The binding site on this target, a response regulatory domain-containing protein from Tessaracoccus, poses a mixed chemical problem. Its helices and loops display hydrophobic side chains among several aspartates and a lysine. Covering greasy surface is generally favorable, but taking water away from a charged group is costly unless a polar partner stands in for it.

Target sequence: MSPTVLVVEDDADVRSLIAFALGLDESWRVLTADSVAAALTVLESDGDVDIVLTDGQLGDGTSETVRAAAAPRPVVLLSAWADGPSANRVPETGYAVRIAKPFDPMTLSAALSSALAARSQHPDGE

Starting binder, a nanobody (VHH): QVQLVQSGGGLVQAGGSLRLSCAASVRLSSILLIGWYRQAPGKQRELVADIFRSGNTGYADSGKGRFTISRDNAKNTVYLQMNRLKPEDTAVYYCHAIWFDGGLQEAWGQGTQVTVSS

This is the structural model for those sequences.
């Protein structure tokens, strides 16, 4: 029916906003996690997750662990900064798309739908 | 339902400052997120800065270090202080509010022109 997105975000305001924006008109079944550990639990217990939207930095780790656990599902990176040199910046390779913070919550559904559609054109070896 | 009334735009020389105001018809504590967007001629509307009900703020790269979003809960008003303005900051600026009421709701201010001359 509706695709399922796992939203991984440790900031409660951002997490709630994303969940509300994506849950509008039932376009998405939305699951949430506030940490890497919580995200891994959801991914292990819910085989129906189609796409993951994750913050790059979380209280207990980074999106890299979430991305590895989510494979081969597309993962969308929510990042605080545009491209630029940073010792602590999460690499952009291996992510379907990056969304810069701050972001317009009303555009998230379209961005995730595009990322999911692009995954079906390139199911392996991206 | 929620109305947002903007003020504070105008013409300013490069290097100057302006403060935009956005007055809400409801208490700011009822609003989850207020953002400032801008749209220059021929370009898409872009988010410049936002502030959550919690006070948490975010800034786009285009205004980072020059722009400050703030609010006054007693006046139900959010501000965008814009310093060291450049001609490329010329745009119509819109405030935008998001709140939850049985679902995610949004409202836009009427827009205010900011023109930065060289």
């Amino acid at each position: 029916m509706s695709p399922t997105v796992l939203v991984v975000e440790d900031d409660a305001d951002v997490r709630s906003l994303i969940a509300f924006a994506l849950g509008l008109d039932e376009s998405w079944r939305v699951l949430t996690a506030d940490s890497v550990a919580a995200a891994l639990t959801v991914l292990e217990s819910d085989g129906d997750v189609d796409i993951v939207l994750t913050d790059g930095q979380l209280g207990d780790g980074t999106s890299e662990t979430v991305r590895a656990a989510a494979a081969p599902r597309p993962v969308v990176l929510l990042s605080a900064w545009a491209d630029g040199p940073s010792a602590n910046r999460v690499p952009e390779t291996g992510y379907a798309v990056r969304i810069a913070k701050p972001f317009d919550p009303m555009t998230l559904s379209a961005a995730l739908s595009s990322a999911l559609a692009a995954r079906s054109q390139h199911p392996d070896g991206e | 339902q929620v109305q947002l009334v903007q003020s504070g735009g105008g013409l300013v020389q490069a290097g100057g400052s302006l403060r935009l105001s956005c007055a809400a018809s409801v208490r700011l504590s009822s609003i989850l997120l207020i953002g400032w967007y801008r749209q220059a001629p021929g370009k898409q509307r872009e988010l410049v800065a936002d502030i959550f009900r919690s006070g948490n703020t975010g800034y786009a790269d285009s205004g980072k270090g020059r722009f400050t979003i703030s609010r006054d809960n007693a006046k139900n008003t959010v501000y965008l202080q814009m310093n060291r303005l450049k001609p490329e900051d010329t745009a119509v600026y819109y405030c935008h509010a998001i709140w939850f009421d049985g679902g995610l709701q949004e409202a836009w201010g009427q827009g205010t022109q900011v023109t930065v001359s060289s």

Nothing here is measured at the bench: structures and effects on binding alike are computed. Residues are numbered sequentially along each chain, not by an antibody scheme. Each mutant is made from and compared with the best design so far, called the parent.

## Mutant 1: position 52

The first mutant has methionine in place of Phe52, a CDR2 residue that rests against the target's Asp13, Val14 and Leu17. When binding is modelled, the replacement hurts it.

No reliable bound arrangement emerges, so there are no new contacts to inspect. A flexible chain may be a poor substitute for a flat, rigid ring against this helix. Phe52 stays.

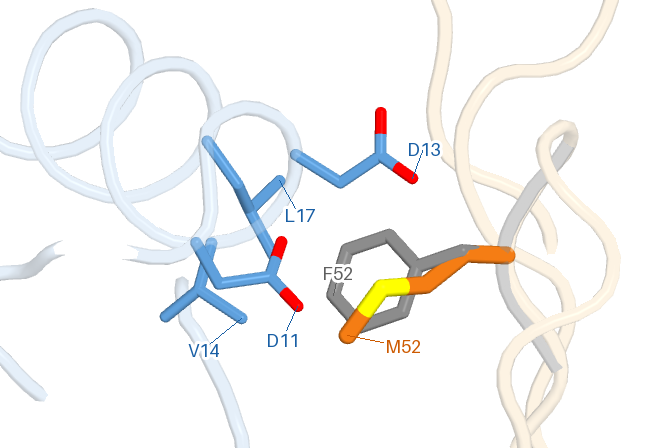
Methionine (orange) in place of Phe52 (gray), with the mutant laid onto the parent's pose beside target Asp11, Asp13, Val14 and Leu17 (blue). Each close-up shows one of several predicted models, with close polar atoms joined by dashes; the discussion ignores those that don't recur across predictions.

## Mutant 2: position 54

Next comes aspartate in place of Ser54, which grazes target Asp13 from CDR2. The mutant's predicted affinity seems about the same as the parent's.

The new carboxylate lies near the like charge of target Asp11, yet carries no evident cost, perhaps because water screens the repulsion. The replacement is not kept.

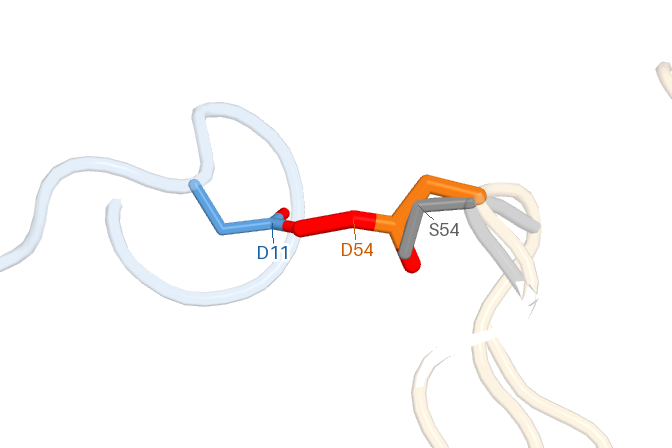
Aspartate in place of Ser54 near target Asp11, with the parent laid onto the new pose.

## Mutant 3: position 106

This mutant has glutamine in place of Glu106, a CDR3 residue with no consistent target contact. Under this replacement, the computed affinity moves upward.

Gln106 only brushes target Met106, which explains little. More plausibly, shedding a negative charge suits a site rich in aspartates. This mutant becomes the parent.

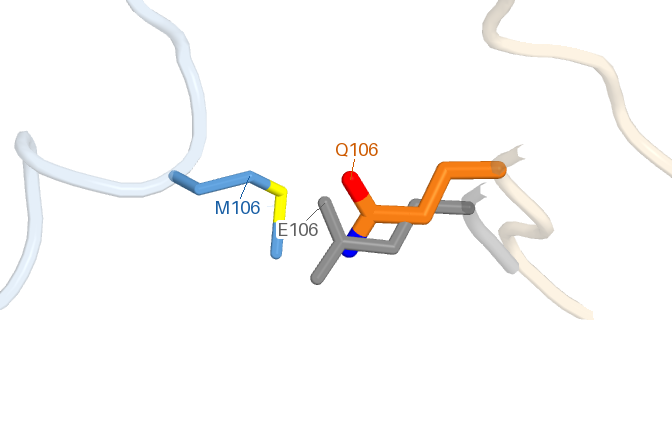
Glutamine in place of Glu106, beside target Met106.

## Mutant 4: positions 32 and 59

Proline in place of Leu32 in CDR1 comes with arginine in place of Tyr59 in CDR2. The leucine lies against target Asp13 and Leu17, while the tyrosine skims target Pro102. Evaluated together, the replacements badly hurt predicted binding.

The mutant cannot be placed on the target with confidence. Proline restricts the backbone and may distort CDR1, though this pair cannot assign blame. Both are dropped.

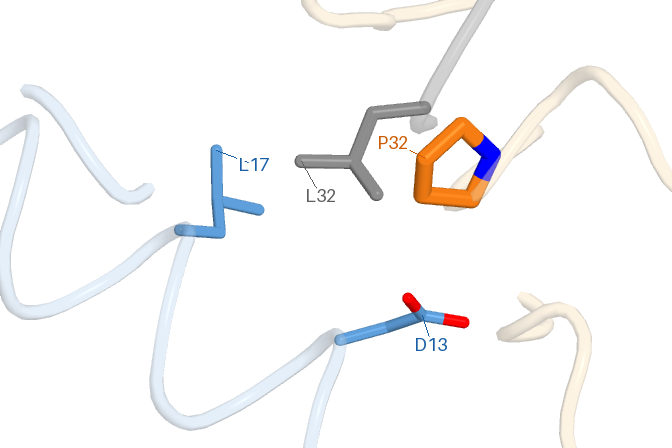
Proline in place of Leu32, with target Asp13 and Leu17.

## Mutant 5: positions 53 and 98

Here the binder carries tryptophan in place of Arg53 and asparagine in place of Ile98. The CDR2 arginine forms a salt bridge with target Asp13, and the CDR3 isoleucine presses on target Leu17 and Pro105. Modelled affinity appears far lower than the parent's.

No convincing complex is found. Removing a charge pair while putting a polar amide against hydrophobic surface could account for this, in unknown proportions. The parent stands.

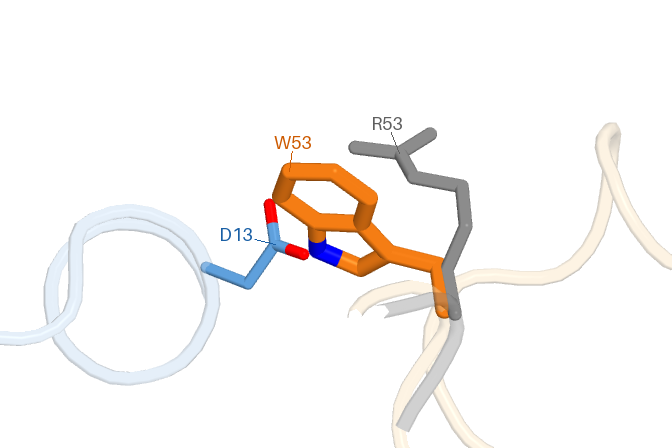
Tryptophan in place of Arg53 near target Asp13, with the mutant laid onto the parent's pose.

## Mutant 6: positions 59 and 98

Tryptophan in place of Tyr59 is paired with leucine in place of Ile98. The tyrosine just reaches target Pro102, and the isoleucine covers target Leu17 and Pro105. With these replacements, expected affinity moves downward.

Trp59 makes only glancing contact with target Trp81, Asp83, Lys101 and Pro102, while Leu98 keeps target Leu17 but loses Pro105. Elsewhere, binder Ser54 gains a hydrogen bond to target Asp11, and binder Leu104 shifts from target Ala21 to Leu17. These gains may not repay the lost packing, and neither replacement is kept.

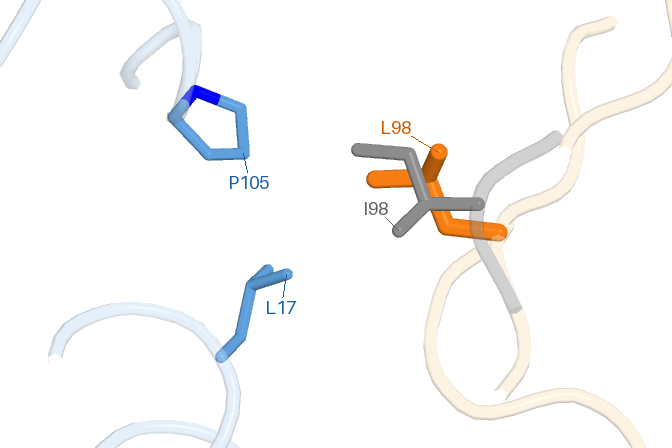
Leucine in place of Ile98, with target Leu17 and Pro105.

## Mutant 7: positions 50 and 59

CDR2 now receives glutamate in place of Asp50 and arginine in place of Tyr59. Both old residues lightly touch target Pro102, and the aspartate also grazes target Phe103. In the model, the pair neither helps nor hurts binding.

Glu50 settles against target Pro102 and hydrogen-bonds to the backbone of target Phe103, while Arg59 skims target Lys101 and Pro102. Binder Leu33, Phe52 and Arg53 gain packing contacts, but binder Tyr37, Ile98 and Leu104 lose some, so the changes may cancel. Arg59 being tolerated here points toward proline as the trouble in mutant 4. The parent is unchanged.

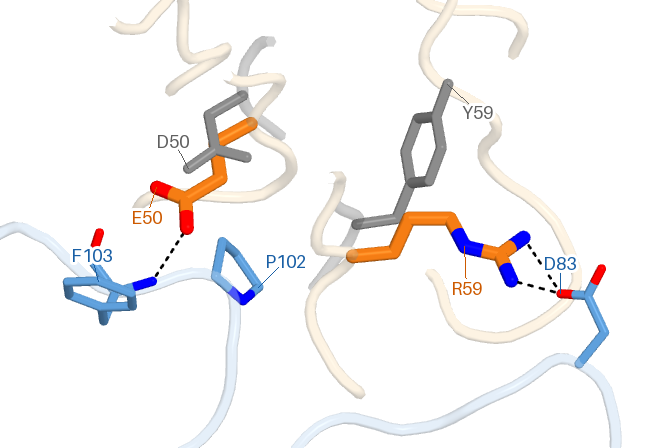
Glutamate in place of Asp50 and arginine in place of Tyr59, with target Asp83, Pro102 and Phe103.

## Mutant 8: positions 32 and 98

This mutant has valine in place of Leu32, which meets target Asp13 and Leu17, and tyrosine in place of Ile98, which meets target Leu17 and Pro105. Its predicted affinity looks far higher than the parent's.

Tyr98 retains the isoleucine's contacts, adds target Met106 and hydrogen-bonds to target Asp104. Val32 keeps only target Asp13, while neighboring binder Leu33 takes up target Leu17. Binder Asp50 and Arg53 also gain packing, and binder Tyr37 and Leu104 lose some. A ring with a polar tip plausibly suits a greasy patch with an acidic edge, but the two replacements' shares cannot be separated. Both are carried forward.

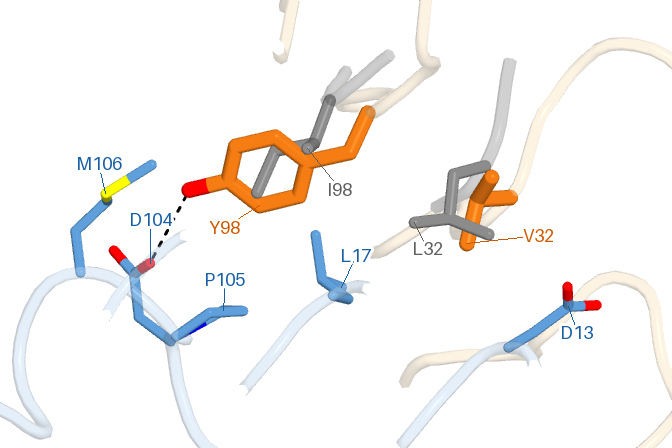
Tyrosine in place of Ile98 and valine in place of Leu32, with target Asp13, Leu17, Asp104, Pro105 and Met106.

## Mutant 9: positions 50 and 56

Leucine in place of Asp50 accompanies arginine in place of Asn56, both in CDR2. The aspartate now sits against target Pro102, and the asparagine brushes target Asp11 and Val14. Under these replacements, computed affinity falls steeply.

Without a dependable bound structure, contacts cannot explain the loss. Leucine beside proline and arginine near an acid sound reasonable, but either might disturb the shape of CDR2. Neither is retained.

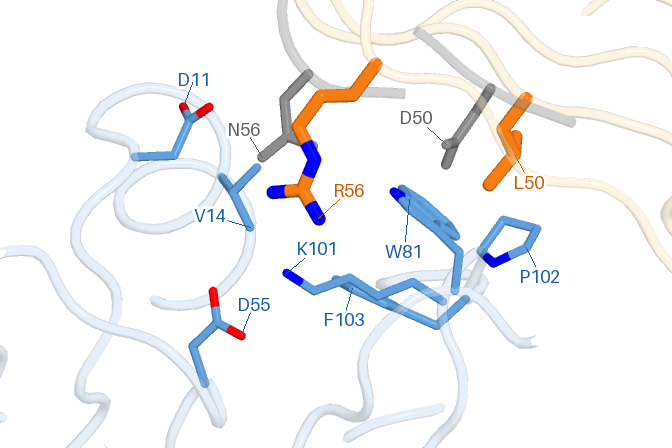
Arginine in place of Asn56 and leucine in place of Asp50, with target residues including Asp11, Val14, Pro102 and Phe103.

## Mutant 10: positions 103 and 104

CDR3 takes isoleucine in place of both Gly103 and Leu104. The glycine grazes target Phe20, and the leucine nestles against target Leu17, Phe20 and Met106. On evaluation, the pair hurts predicted binding.

Binder Ile103 finds no lasting contact, and binder Ile104 exchanges target Phe20 for Leu24. Two adjacent beta-branched residues may constrain the loop awkwardly. The parent remains.

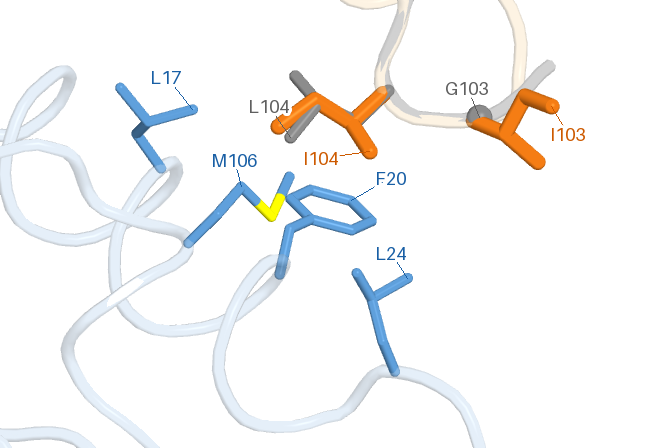
Isoleucine in place of both Leu104 and Gly103, with target Leu17, Phe20, Leu24 and Met106.

## Mutant 11: positions 103 and 104 again

Isoleucine in place of Leu104 returns, now with serine in place of Gly103, altering the same two binder residues that face target Phe20. Modelled affinity seems level with the parent's.

Ile104 packs as in mutant 10, Ser103 lightly touches target Phe20 and Leu24, and binder Asn56 gains a hydrogen bond to target Asp11. Because mutants 10 and 11 differ only at binder position 103, a small residue probably fits better there than isoleucine. Neither replacement is adopted.

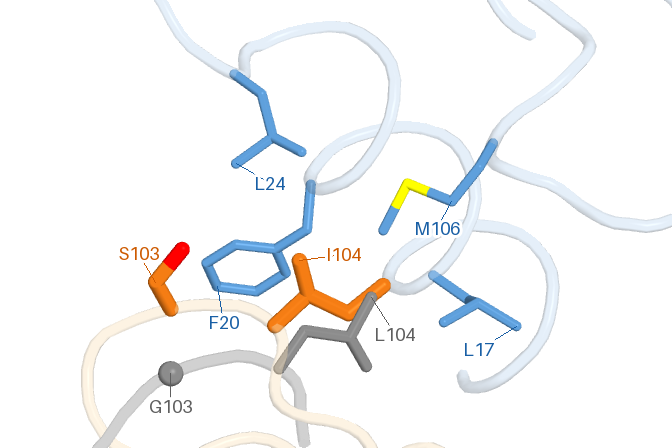
Isoleucine in place of Leu104 and serine in place of Gly103, with target Leu17, Phe20, Leu24 and Met106.

## Mutant 12: positions 52 and 58

Tyrosine in place of Phe52 is combined with asparagine in place of Gly58, both in CDR2. The phenylalanine covers target Asp13, Val14 and Leu17, while the glycine scarcely reaches target Pro102. With this pair, expected affinity rises.

Tyr52 packs against target Val14 alone, Asn58 lies against target Lys101 and Pro102, and binder Leu104 loses target Met106. The asparagine may fill space that glycine leaves empty while position 52 stays aromatic, though neither replacement is tested alone. Both enter the parent.

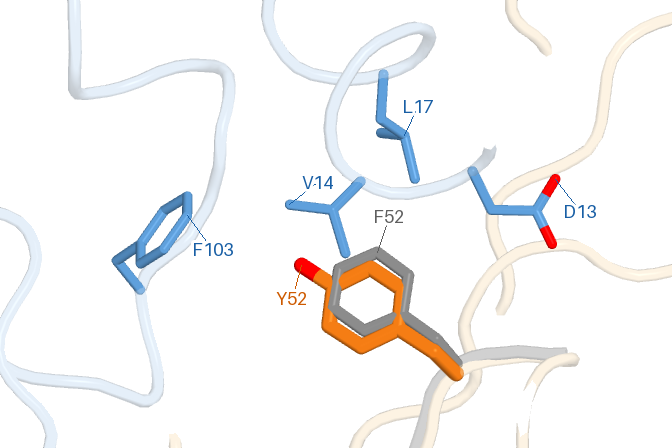
Tyrosine in place of Phe52, with target Asp13, Val14, Leu17 and Phe103.

## Mutant 13: position 58

Next is methionine in place of Asn58, the residue against target Lys101 and Pro102. When binding is computed, the replacement hurts it.

Met58 keeps those contacts and adds target Phe103, but binder Asp50 loses its packing against target Pro102, as does binder Tyr98 against target Pro105. The longer chain may nudge the binder out of register, so that a local gain costs more elsewhere. Asn58 stays.

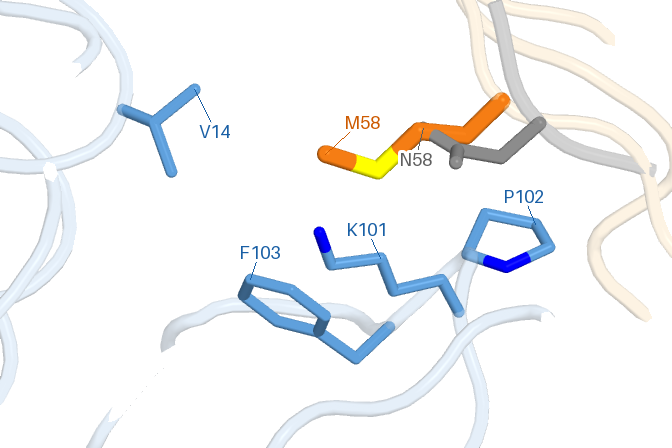
Methionine in place of Asn58, with target Val14, Lys101, Pro102 and Phe103.

## Mutant 14: positions 54 and 98

This mutant has arginine in place of both Ser54 and Tyr98. The serine now hydrogen-bonds to target Asp11, and the tyrosine covers target Leu17, Pro105 and Met106 while hydrogen-bonding to target Asp104. Predicted affinity appears far below the parent's.

No trustworthy pose results. Despite the nearby acids, arginine may be too bulky at 54 or too costly to bury at 98. Both are discarded.

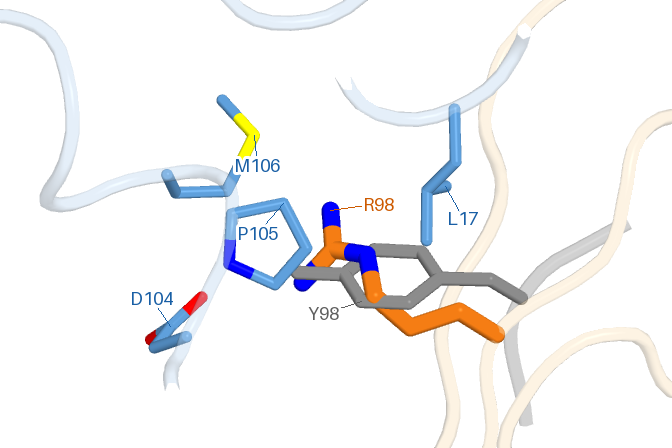
Arginine in place of Tyr98, with target Leu17, Asp104, Pro105 and Met106.

## Mutant 15: positions 33 and 52

Phenylalanine in place of Leu33 in CDR1 comes with glutamate in place of Tyr52. The leucine rests on target Leu17 and the tyrosine on target Val14. Under these replacements, modelled affinity drops sharply.

Both contacts persist, but Glu52 brings a negative charge close to target Asp11. Repulsion and loss of the ring are plausible causes, and the bulk of Phe33 may contribute. The parent is kept.

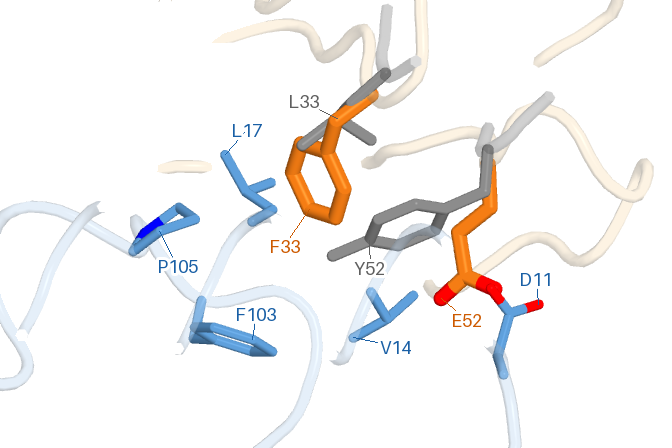
Glutamate in place of Tyr52 and phenylalanine in place of Leu33, with target Asp11, Val14, Leu17, Phe103 and Pro105.

## What the predictions favor

The best design is mutant 12, which differs from the start by Val32, Tyr52, Asn58, Tyr98 and Gln106. It is predicted to bind far better than the starting nanobody, with a confidently modelled interface.

Final sequence: QVQLVQSGGGLVQAGGSLRLSCAASVRLSSIVLIGWYRQAPGKQRELVADIYRSGNTNYADSGKGRFTISRDNAKNTVYLQMNRLKPEDTAVYYCHAYWFDGGLQQAWGQGTQVTVSS

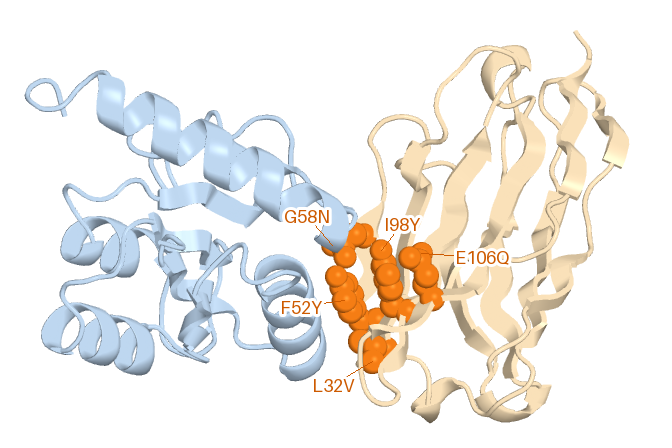
The whole final complex, with the target pale blue, the binder pale orange and side chains that differ from the start as orange spheres.

The predictions favor hydrophobic cover for target Leu17 and Phe20, supplied by binder Val32, Leu33, Phe100 and Leu104. Tyrosine at binder position 98 extends that cover to target Pro105 and Met106 and gives target Asp104 a polar partner. In CDR2, the favored arrangement has an aromatic ring at 52 over target Val14, Arg53 paired with target Asp13, Ser54 hydrogen-bonded to target Asp11, and compact polar residues at 50 and 58 joining framework Leu47 around target Pro102. Binder position 103 fares best small, and 106 fares better as glutamine than as glutamate.

The clearest things to avoid in the binder are methionine at 52 or 58 and isoleucine at 103. On the weaker evidence of paired replacements, the predictions also disfavor proline at 32, glutamate at 52, loss of the Arg53 salt bridge, leucine at 50 with arginine at 56, and asparagine or arginine at 98.